Client: The target is a core-binding (CB) domain-containing protein from Candidatus Bathyarchaeota archaeon.

Target sequence: MAFDKLYDYRERLERSIRRIKGMPNASYALRFLEHLTSLGLSAARISKYAALLPVILRLFEGKDLAKVTREDVERAVAWINQQPYAESTNQDVKHILKKLIQYVKCGSCTDGTPIPPESV

Starting nanobody, numbered sequentially along the chain: EVQLLESGGGLVQPGGSLRLSCAASGRTYSILAMAWFRQAPGKERELVSEIDNGGSTNYADSVKGRFTISRDNSKNTLYLQMNSLKPEDTAVYYCNALAFSSSTLVSYWGQGTLVTVSS

Co-folded model of the target and the binder:
Amino acid sequence: MAFDKLYDYRERLERSIRRIKGMPNASYALRFLEHLTSLGLSAARISKYAALLPVILRLFEGKDLAKVTREDVERAVAWINQQPYAESTNQDVKHILKKLIQYVKCGSCTDGTPIPPESV
Amino acid sequence: EVQLLESGGGLVQPGGSLRLSCAASGRTYSILAMAWFRQAPGKERELVSEIDNGGSTNYADSVKGRFTISRDNSKNTLYLQMNSLKPEDTAVYYCNALAFSSSTLVSYWGQGTLVTVSS
């Protein structure tokens, strides 16, 4: 099979998207991935975000992401910090959380987008 | 909605060259990756080459070193430069775009352009 890397990438991303679709707040996460695509992020980066988004969505299952407060985010960060993650994974999950909240609250997650209080 | 229109196919002698083009229109900002596939008579469609938003490329072993995929983002156009063509490269070549559409991944296909490599 000549293109194992290509197929692995597409299949993994499709699998992650299916997993996200089964969760509360899925629409925010899926629109966020589309937004990142429009900003030109590589397929590898999009796949990584999609694989980690379920962890983040579970932290807010009972609440509309648009209504998430600073306290909610602080609680989520505390939970993330208590997980047996490698340091790089810990930073990735927190970074993605920040960008997702920024996107949901402000409609963008570029460097020039105002950072809402909830995502710091 | 993404629309794809291929061009550049034709008849060429072994050892010759062709350049295929695929013009993308519509919601082109939603495209994550683009690719060339080909289908020879009686065979399954196979991936030839792909390029993603980040510019990362991949090639089938059978075309490595002979084919080059590239993308002109200002024109939303995908290219396949095909050099040192062989009879086994004869196929209908299809442009494919993998895009987000309504919060799902969708593949869009062009109509195909025929490449015939023959004496």

Consultant: Every structure and binding outcome here comes from a predictive model, and none is measured.

Client: The first round is L32A+F100L+T104R. The binder's Leu32 rests on target Thr37, Ala43 and Ile46, Phe100 on target Ile17, Leu33 and Glu34, and Thr104 grazes target Lys21. What happens?

Consultant: Predicted affinity decreases sharply, so the starting design remains the baseline. Ala32 hardly reaches the target, Leu100 loses Ile17, Arg104 finds no steady partner, and the binder shifts position. Shrinking both hydrophobic side chains probably underfills the interface, though their effects cannot be separated.

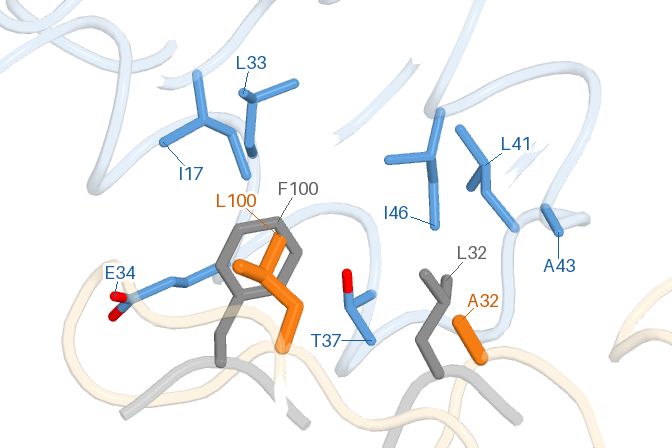
F100L and L32A near target Ile17, Leu33, Thr37 and Ile46, with old side chains gray, new ones orange and target residues blue. Throughout, dashed lines are the polar contacts of just the one model drawn; the discussion ignores those that don't recur across predictions.

Client: What about N96D+L105I? In CDR3, Asn96 brushes target Arg10, and Leu105 lies against target Leu13, Glu14 and Ile17.

Consultant: It scores below the baseline and is dropped. Asp96 makes no lasting contact, despite a charge that could suit arginine. Ile105 keeps leucine's partners and adds Arg10, while binder Leu32 loses target Ala43. These contacts do not clearly explain the decline.

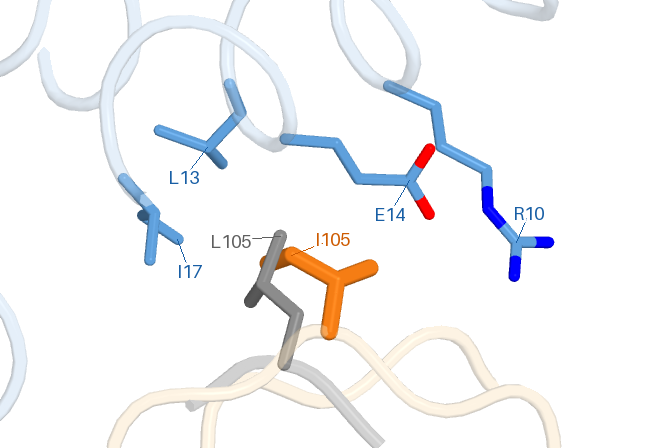
L105I with target Arg10, Leu13, Glu14 and Ile17.

Client: And A33I? Ala33, in CDR1, has no steady contact with the target.

Consultant: Predicted binding is improved, and this becomes the baseline. Ile33 packs against target Arg10 and Ala43, and binder Glu50 gains a hydrogen bond to the backbone of target Tyr7. The larger side chain probably fills space that alanine leaves empty, since arginine's long hydrocarbon stem offers a packing surface.

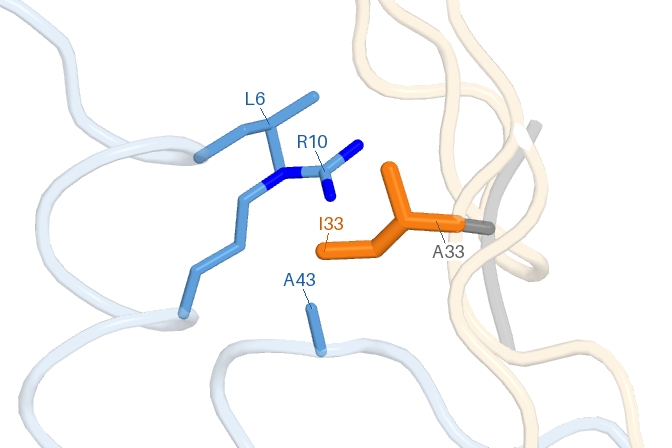
A33I with target Leu6, Arg10 and Ala43.

Client: How does Y29S+Y59R+S107N fare? Tyr29 sits on target Ser38, Tyr59 has no steady partner, and Ser107 just reaches target Arg10.

Consultant: The predicted effect is positive, and all three carry forward. Ser29 only skims target Thr37 and Ser38, Arg59 grazes target Phe3, and Asn107 hydrogen-bonds to Arg10. The longer reach of asparagine is a plausible reason, but no substitution is isolated.

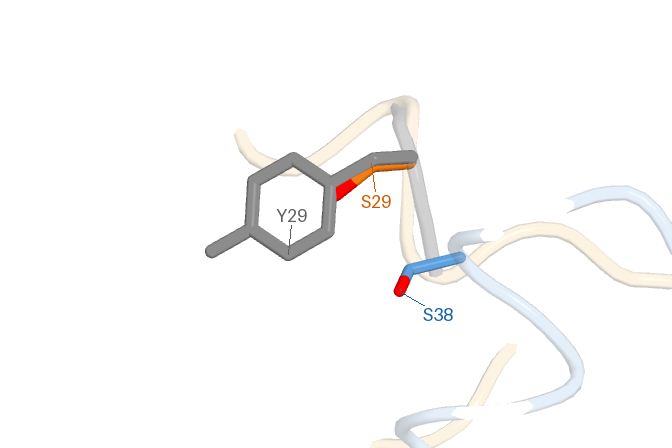
Y29S beside target Ser38.

Client: Next is T104R+L105W, in CDR3. Thr104 now hydrogen-bonds to target Lys21, and Leu105 contacts target Leu13 and Ile17.

Consultant: Predicted binding is essentially unchanged, so the baseline stays. Arg104 loses the hydrogen bond, although the backbone of binder Ser103 forms one with Lys21. Trp105 extends to target Thr37 and Ile46, while binder Leu32 and Phe100 lose Thr37. The gains and losses may simply cancel.

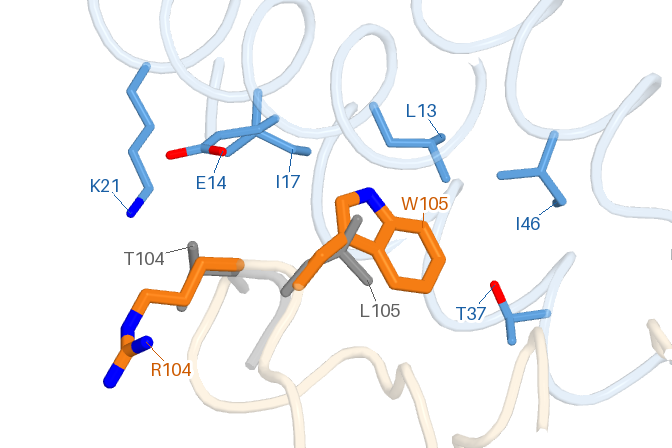
L105W and T104R with target Leu13, Ile17, Lys21, Thr37 and Ile46.

Client: What of L32Y+E50R+T104Y? Leu32 covers target Thr37, Ala43 and Ile46, and Thr104 bonds to target Lys21. Glu50, in CDR2, touches target Leu6, bonds to the Tyr7 backbone and forms a salt bridge with Arg10.

Consultant: This scores far below the baseline and is discarded. Tyr32 adds hydrogen bonds to target Ala43 and Ser47, but Tyr104 barely meets Lys21. Arg50 pairs with target Asp4 yet puts positive charge beside Arg10, which loses its contacts with binder Ile33, Asn96 and Asn107. Repulsion plausibly disrupts that cluster, though the tyrosines may contribute.

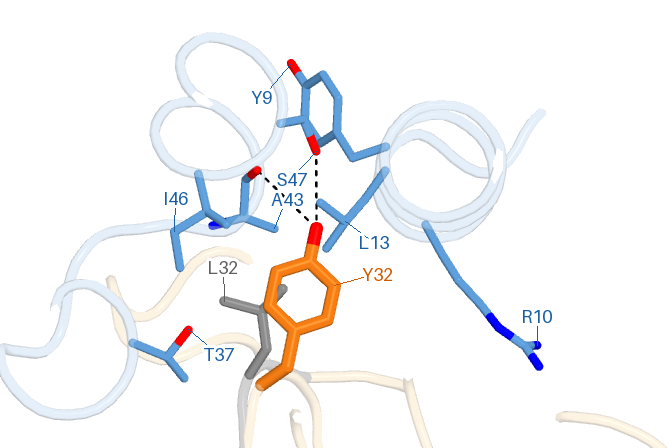
L32Y with target Leu13, Thr37, Ala43, Ile46 and Ser47.

Client: And N53D+R59K+L98I? Asn53, in CDR2, touches target Gly40 and hydrogen-bonds to the backbone of Thr37 and Leu41. Arg59 grazes target Phe3, and Leu98 leans on target Arg10.

Consultant: It is expected to hurt considerably and is not kept. Asp53 moves to target Ser42 and Ala43, Lys59 has no stable contact, and Ile98 stays on Arg10. Aspartate lacks the amide that lets asparagine donate hydrogen bonds to backbone carbonyls, which may explain part of the loss.

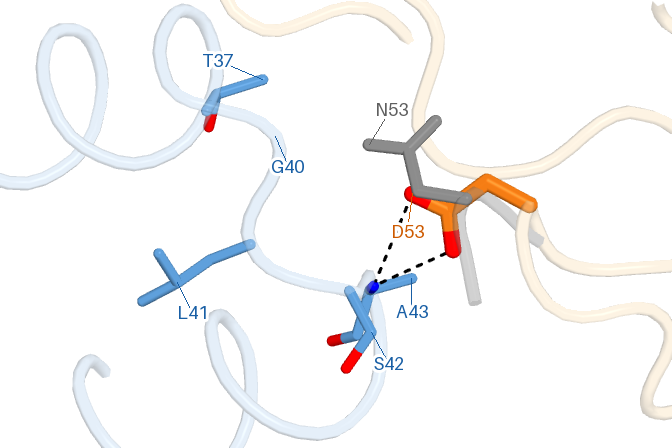
N53D with target Thr37, Gly40, Leu41, Ser42 and Ala43.

Client: What does I33V+S56G do? Ile33 packs on target Arg10 and Ala43, while Ser56 lightly touches target Leu6.

Consultant: Predicted affinity decreases, and the baseline holds. Val33 barely reaches either partner, Gly56 makes no steady contact, and binder Leu98 loses Arg10. Valine is one carbon smaller than isoleucine and, like alanine, seems to underfill the space, although Gly56 could share responsibility.

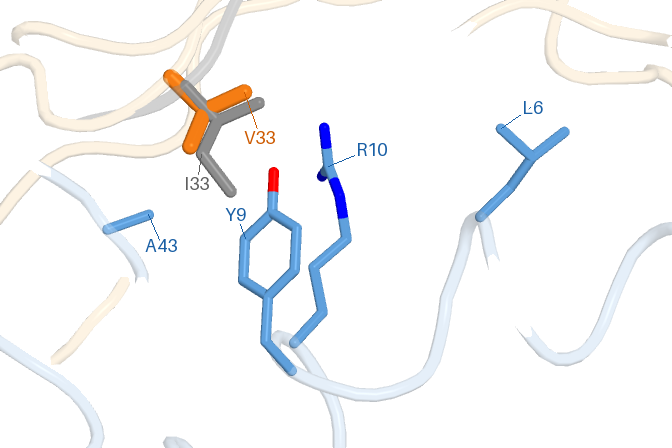
I33V with target Leu6, Arg10 and Ala43.

Client: Then comes S30A+I31L+S103G. The binder's Ser30 and Ile31 skim target Thr37, and Ser103 rests on target Leu30.

Consultant: The predicted effect is neutral, so nothing carries forward. Ala30 meets target Glu34, Leu31 still skims Thr37, and Gly103 only brushes its surroundings. None of the original side chains appears to contribute much.

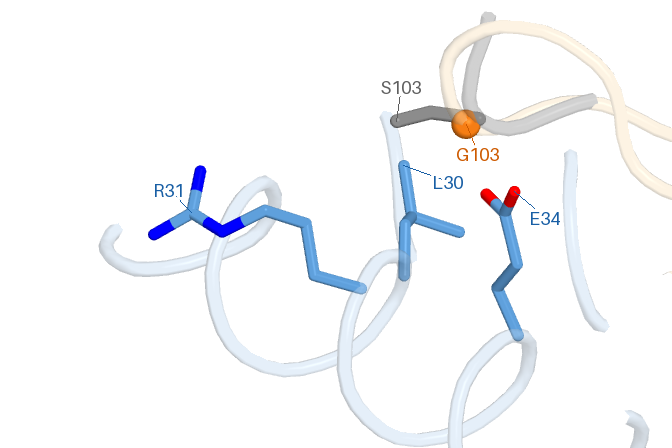
S103G with target Leu30, Arg31 and Glu34.

Client: How about S30G+S103E? Again, Ser30 starts at the edge of target Thr37, and Ser103 against target Leu30.

Consultant: That scores above the baseline and replaces it. Gly30 remains marginal, whereas Glu103 packs along target Ser27, Leu30 and Arg31, hydrogen-bonding to Ser27 and forming a salt bridge with Arg31. Binder Phe100 also gains target Ile46. Glutamate's length and charge probably suit this helix, though a contribution from Gly30 is possible.

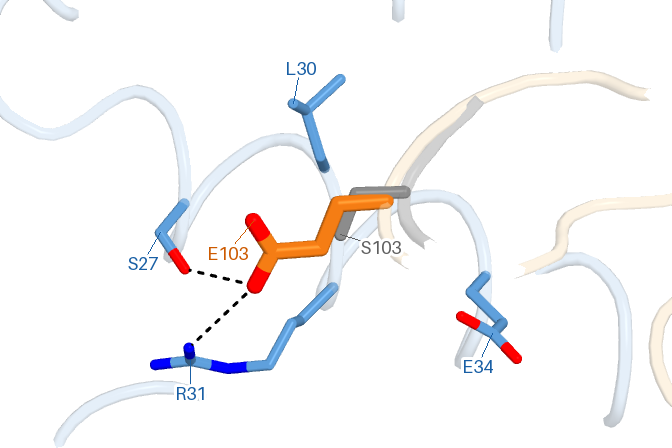
S103E with target Ser27, Leu30, Arg31 and Glu34.

Client: What happens with I33N+F100L+N107S? Ile33 contacts target Arg10 and Ala43, and Asn107 bonds to Arg10. Phe100 spans target Ile17, Leu33, Glu34, Thr37 and Ile46.

Consultant: Predicted binding is greatly reduced, and the set is rejected. Asn33 hydrogen-bonds to Arg10 but gives up the packing, Leu100 retains only Leu33 and Glu34, and Ser107 loses its bond. The new polar contact apparently cannot offset these combined losses.

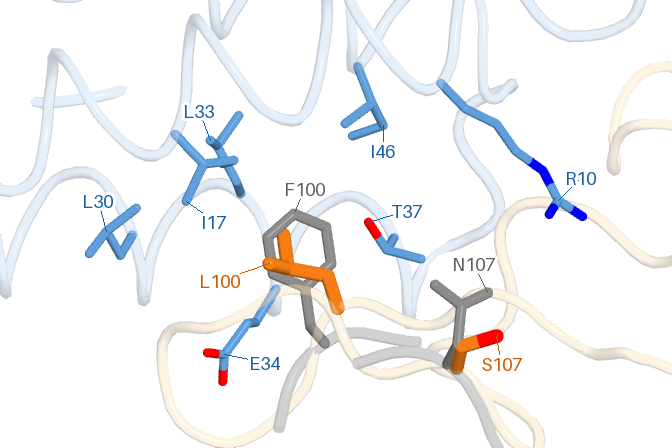
F100L and N107S with target Arg10, Ile17, Leu33, Thr37 and Ile46.

Client: And F100R alone, replacing the ring that lies across target Ile17, Leu33, Glu34, Thr37 and Ile46?

Consultant: The predicted effect is strongly negative, so Phe100 stays. The model cannot place the binder with confidence, leaving no reliable new contacts to describe. A charged side chain probably suits this largely nonpolar patch poorly, even with Glu34 nearby. Leucine's reduced reach suggests that the ring's breadth matters too.

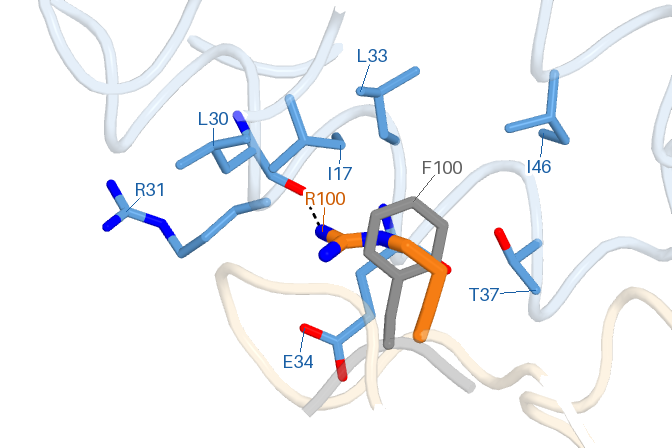
F100R with target Ile17, Leu33, Glu34, Thr37 and Ile46.

Client: What about S29T? Ser29, in CDR1, barely meets target Thr37 and Ser38.

Consultant: It scores level with the baseline, which stays. Thr29 makes the same faint contacts, so its extra methyl group seems to find little to pack against.

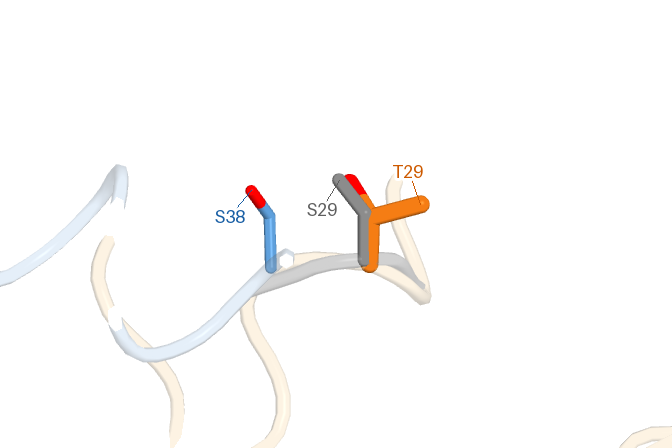
S29T beside target Ser38.

Client: Now S29F+I33N+E103S. Ser29 skims target Thr37 and Ser38, Ile33 sits on target Arg10 and Ala43, and Glu103 engages target Ser27, Leu30 and Arg31.

Consultant: Predicted affinity decreases steeply, and none is retained. Phe29 finds no steady partner, Asn33 only grazes Arg10, and Ser103 loses the salt bridge and hydrogen bond. Binder Phe100 also slips off target Thr37 and Ile46. Weakening both positions 33 and 103 is the likely cause, in unknown proportions.

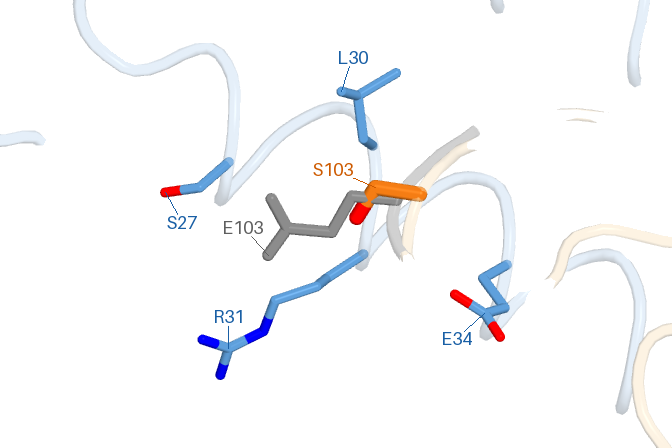
E103S with target Ser27, Leu30, Arg31 and Glu34.

Client: What does G54S do? Gly54, in CDR2, lightly touches Gly40 and Ser42 in a target loop.

Consultant: Predicted binding is about the same, and the baseline stands. Ser54 settles against Ser42. There seems to be room for a small side chain, but little to gain from it.

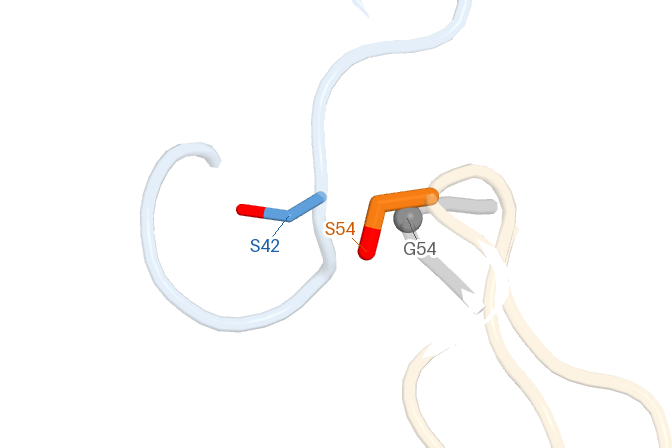
G54S beside target Ser42.

Client: And E50I+N96Q? Glu50 contacts target Leu6, the Tyr7 backbone and the charge of Arg10, while Asn96 hydrogen-bonds to Arg10.

Consultant: The pair is expected to hurt and is left behind. Gln96 preserves its hydrogen bond, but Ile50 keeps only the Leu6 packing. Losing glutamate's polar interactions is the likelier cause. That fits the arginine variant, which also lacks a negative charge for Arg10.

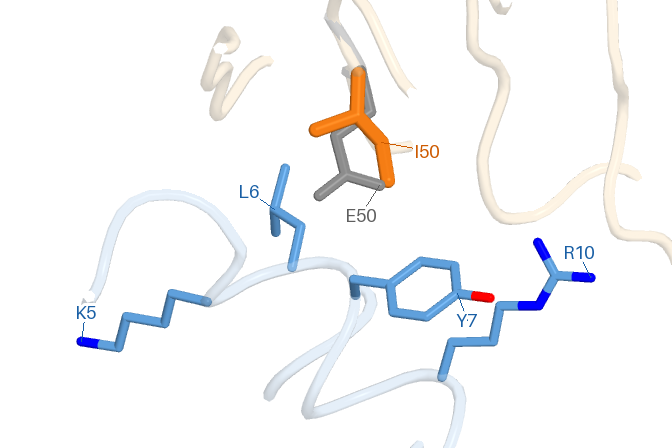
E50I with target Leu6, Tyr7 and Arg10.

Client: How does I33E+E103W fare? Ile33 lies against target Arg10 and Ala43. Glu103 touches target Leu30, bonds to Ser27 and pairs with Arg31.

Consultant: It scores well below the baseline, a large drop, and is set aside. Glu33 forms a salt bridge with Arg10 and touches target Leu6, but loses Ala43. Trp103 packs on Ser27 and Leu30 and makes backbone hydrogen bonds to target Lys21 and Glu34, yet abandons Arg31. Binder Phe100 again loses target Thr37 and Ile46. The new contacts seem a poor exchange, though either substitution could dominate.

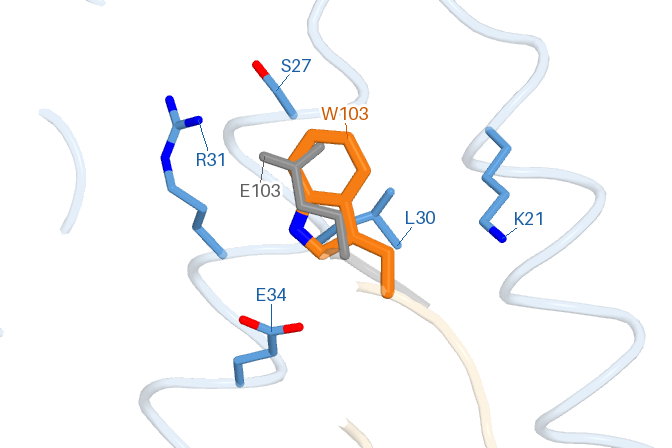
E103W with target Lys21, Ser27, Leu30, Arg31 and Glu34.

Client: What about L105Y? Leu105 rests on target Leu13 and Ile17.

Consultant: Predicted binding is effectively unchanged, so leucine stays. Tyr105 keeps both partners, reaches target Ile46 and hydrogen-bonds to target Thr37. Meanwhile, binder Phe100 loses Ile17, Thr37 and Ile46. As with tryptophan, the larger residue appears to take over surface that its neighbor already covers.

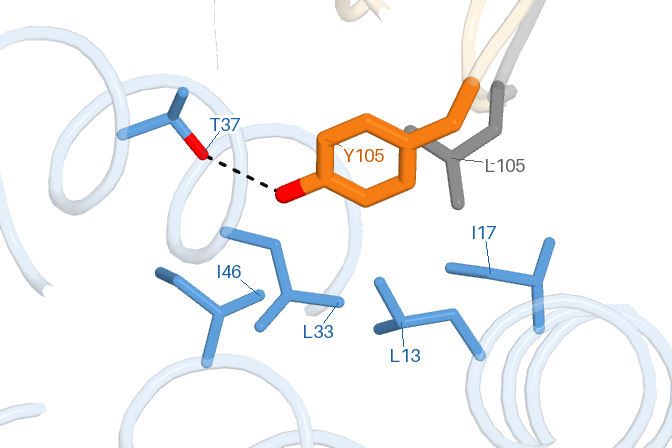
L105Y with target Leu13, Ile17, Thr37 and Ile46.

Client: Which design comes out best overall?

Consultant: The one carrying Y29S+S30G+A33I+Y59R+S103E+S107N. It scores far above the starting design, and its interface is predicted with confidence.

Final sequence: EVQLLESGGGLVQPGGSLRLSCAASGRTSGILIMAWFRQAPGKERELVSEIDNGGSTNRADSVKGRFTISRDNSKNTLYLQMNSLKPEDTAVYYCNALAFSSETLVNYWGQGTLVTVSS

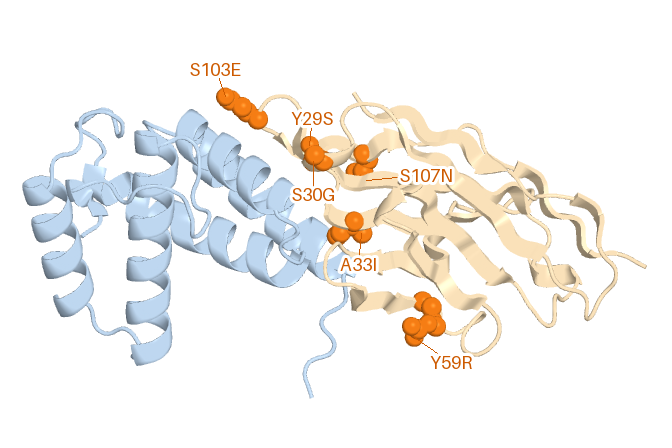
The whole final complex, with the target pale blue, the binder pale orange and side chains that differ from the start as orange spheres.

Client: What does this target want from a binder?

Consultant: The predictions favor surrounding target Arg10 with complementary chemistry: a negative charge from binder Glu50, hydrogen bonds from Asn96 and Asn107, and nonpolar packing from Ile33 and Leu98. Isoleucine at position 33 is the only gain shown by a lone substitution.

They also favor covering the target's Leu13, Ile17, Leu33, Thr37, Ala43 and Ile46 with binder Leu32, Phe100 and Leu105. Around that patch, the amide of binder Asn53 suits the backbone of target Thr37 and Leu41, and Glu103 suits target Ser27 and Arg31. Binder positions 29, 30 and 54 appear to tolerate small side chains, and larger aromatics at 105 bring no net predicted gain.

The predictions argue most directly against arginine at position 100. With less certainty, because these substitutions come in combinations, they argue against shrinking positions 32, 33 or 100, making 33 polar, placing aspartate at 53, or removing the negative charge at 50 or 103.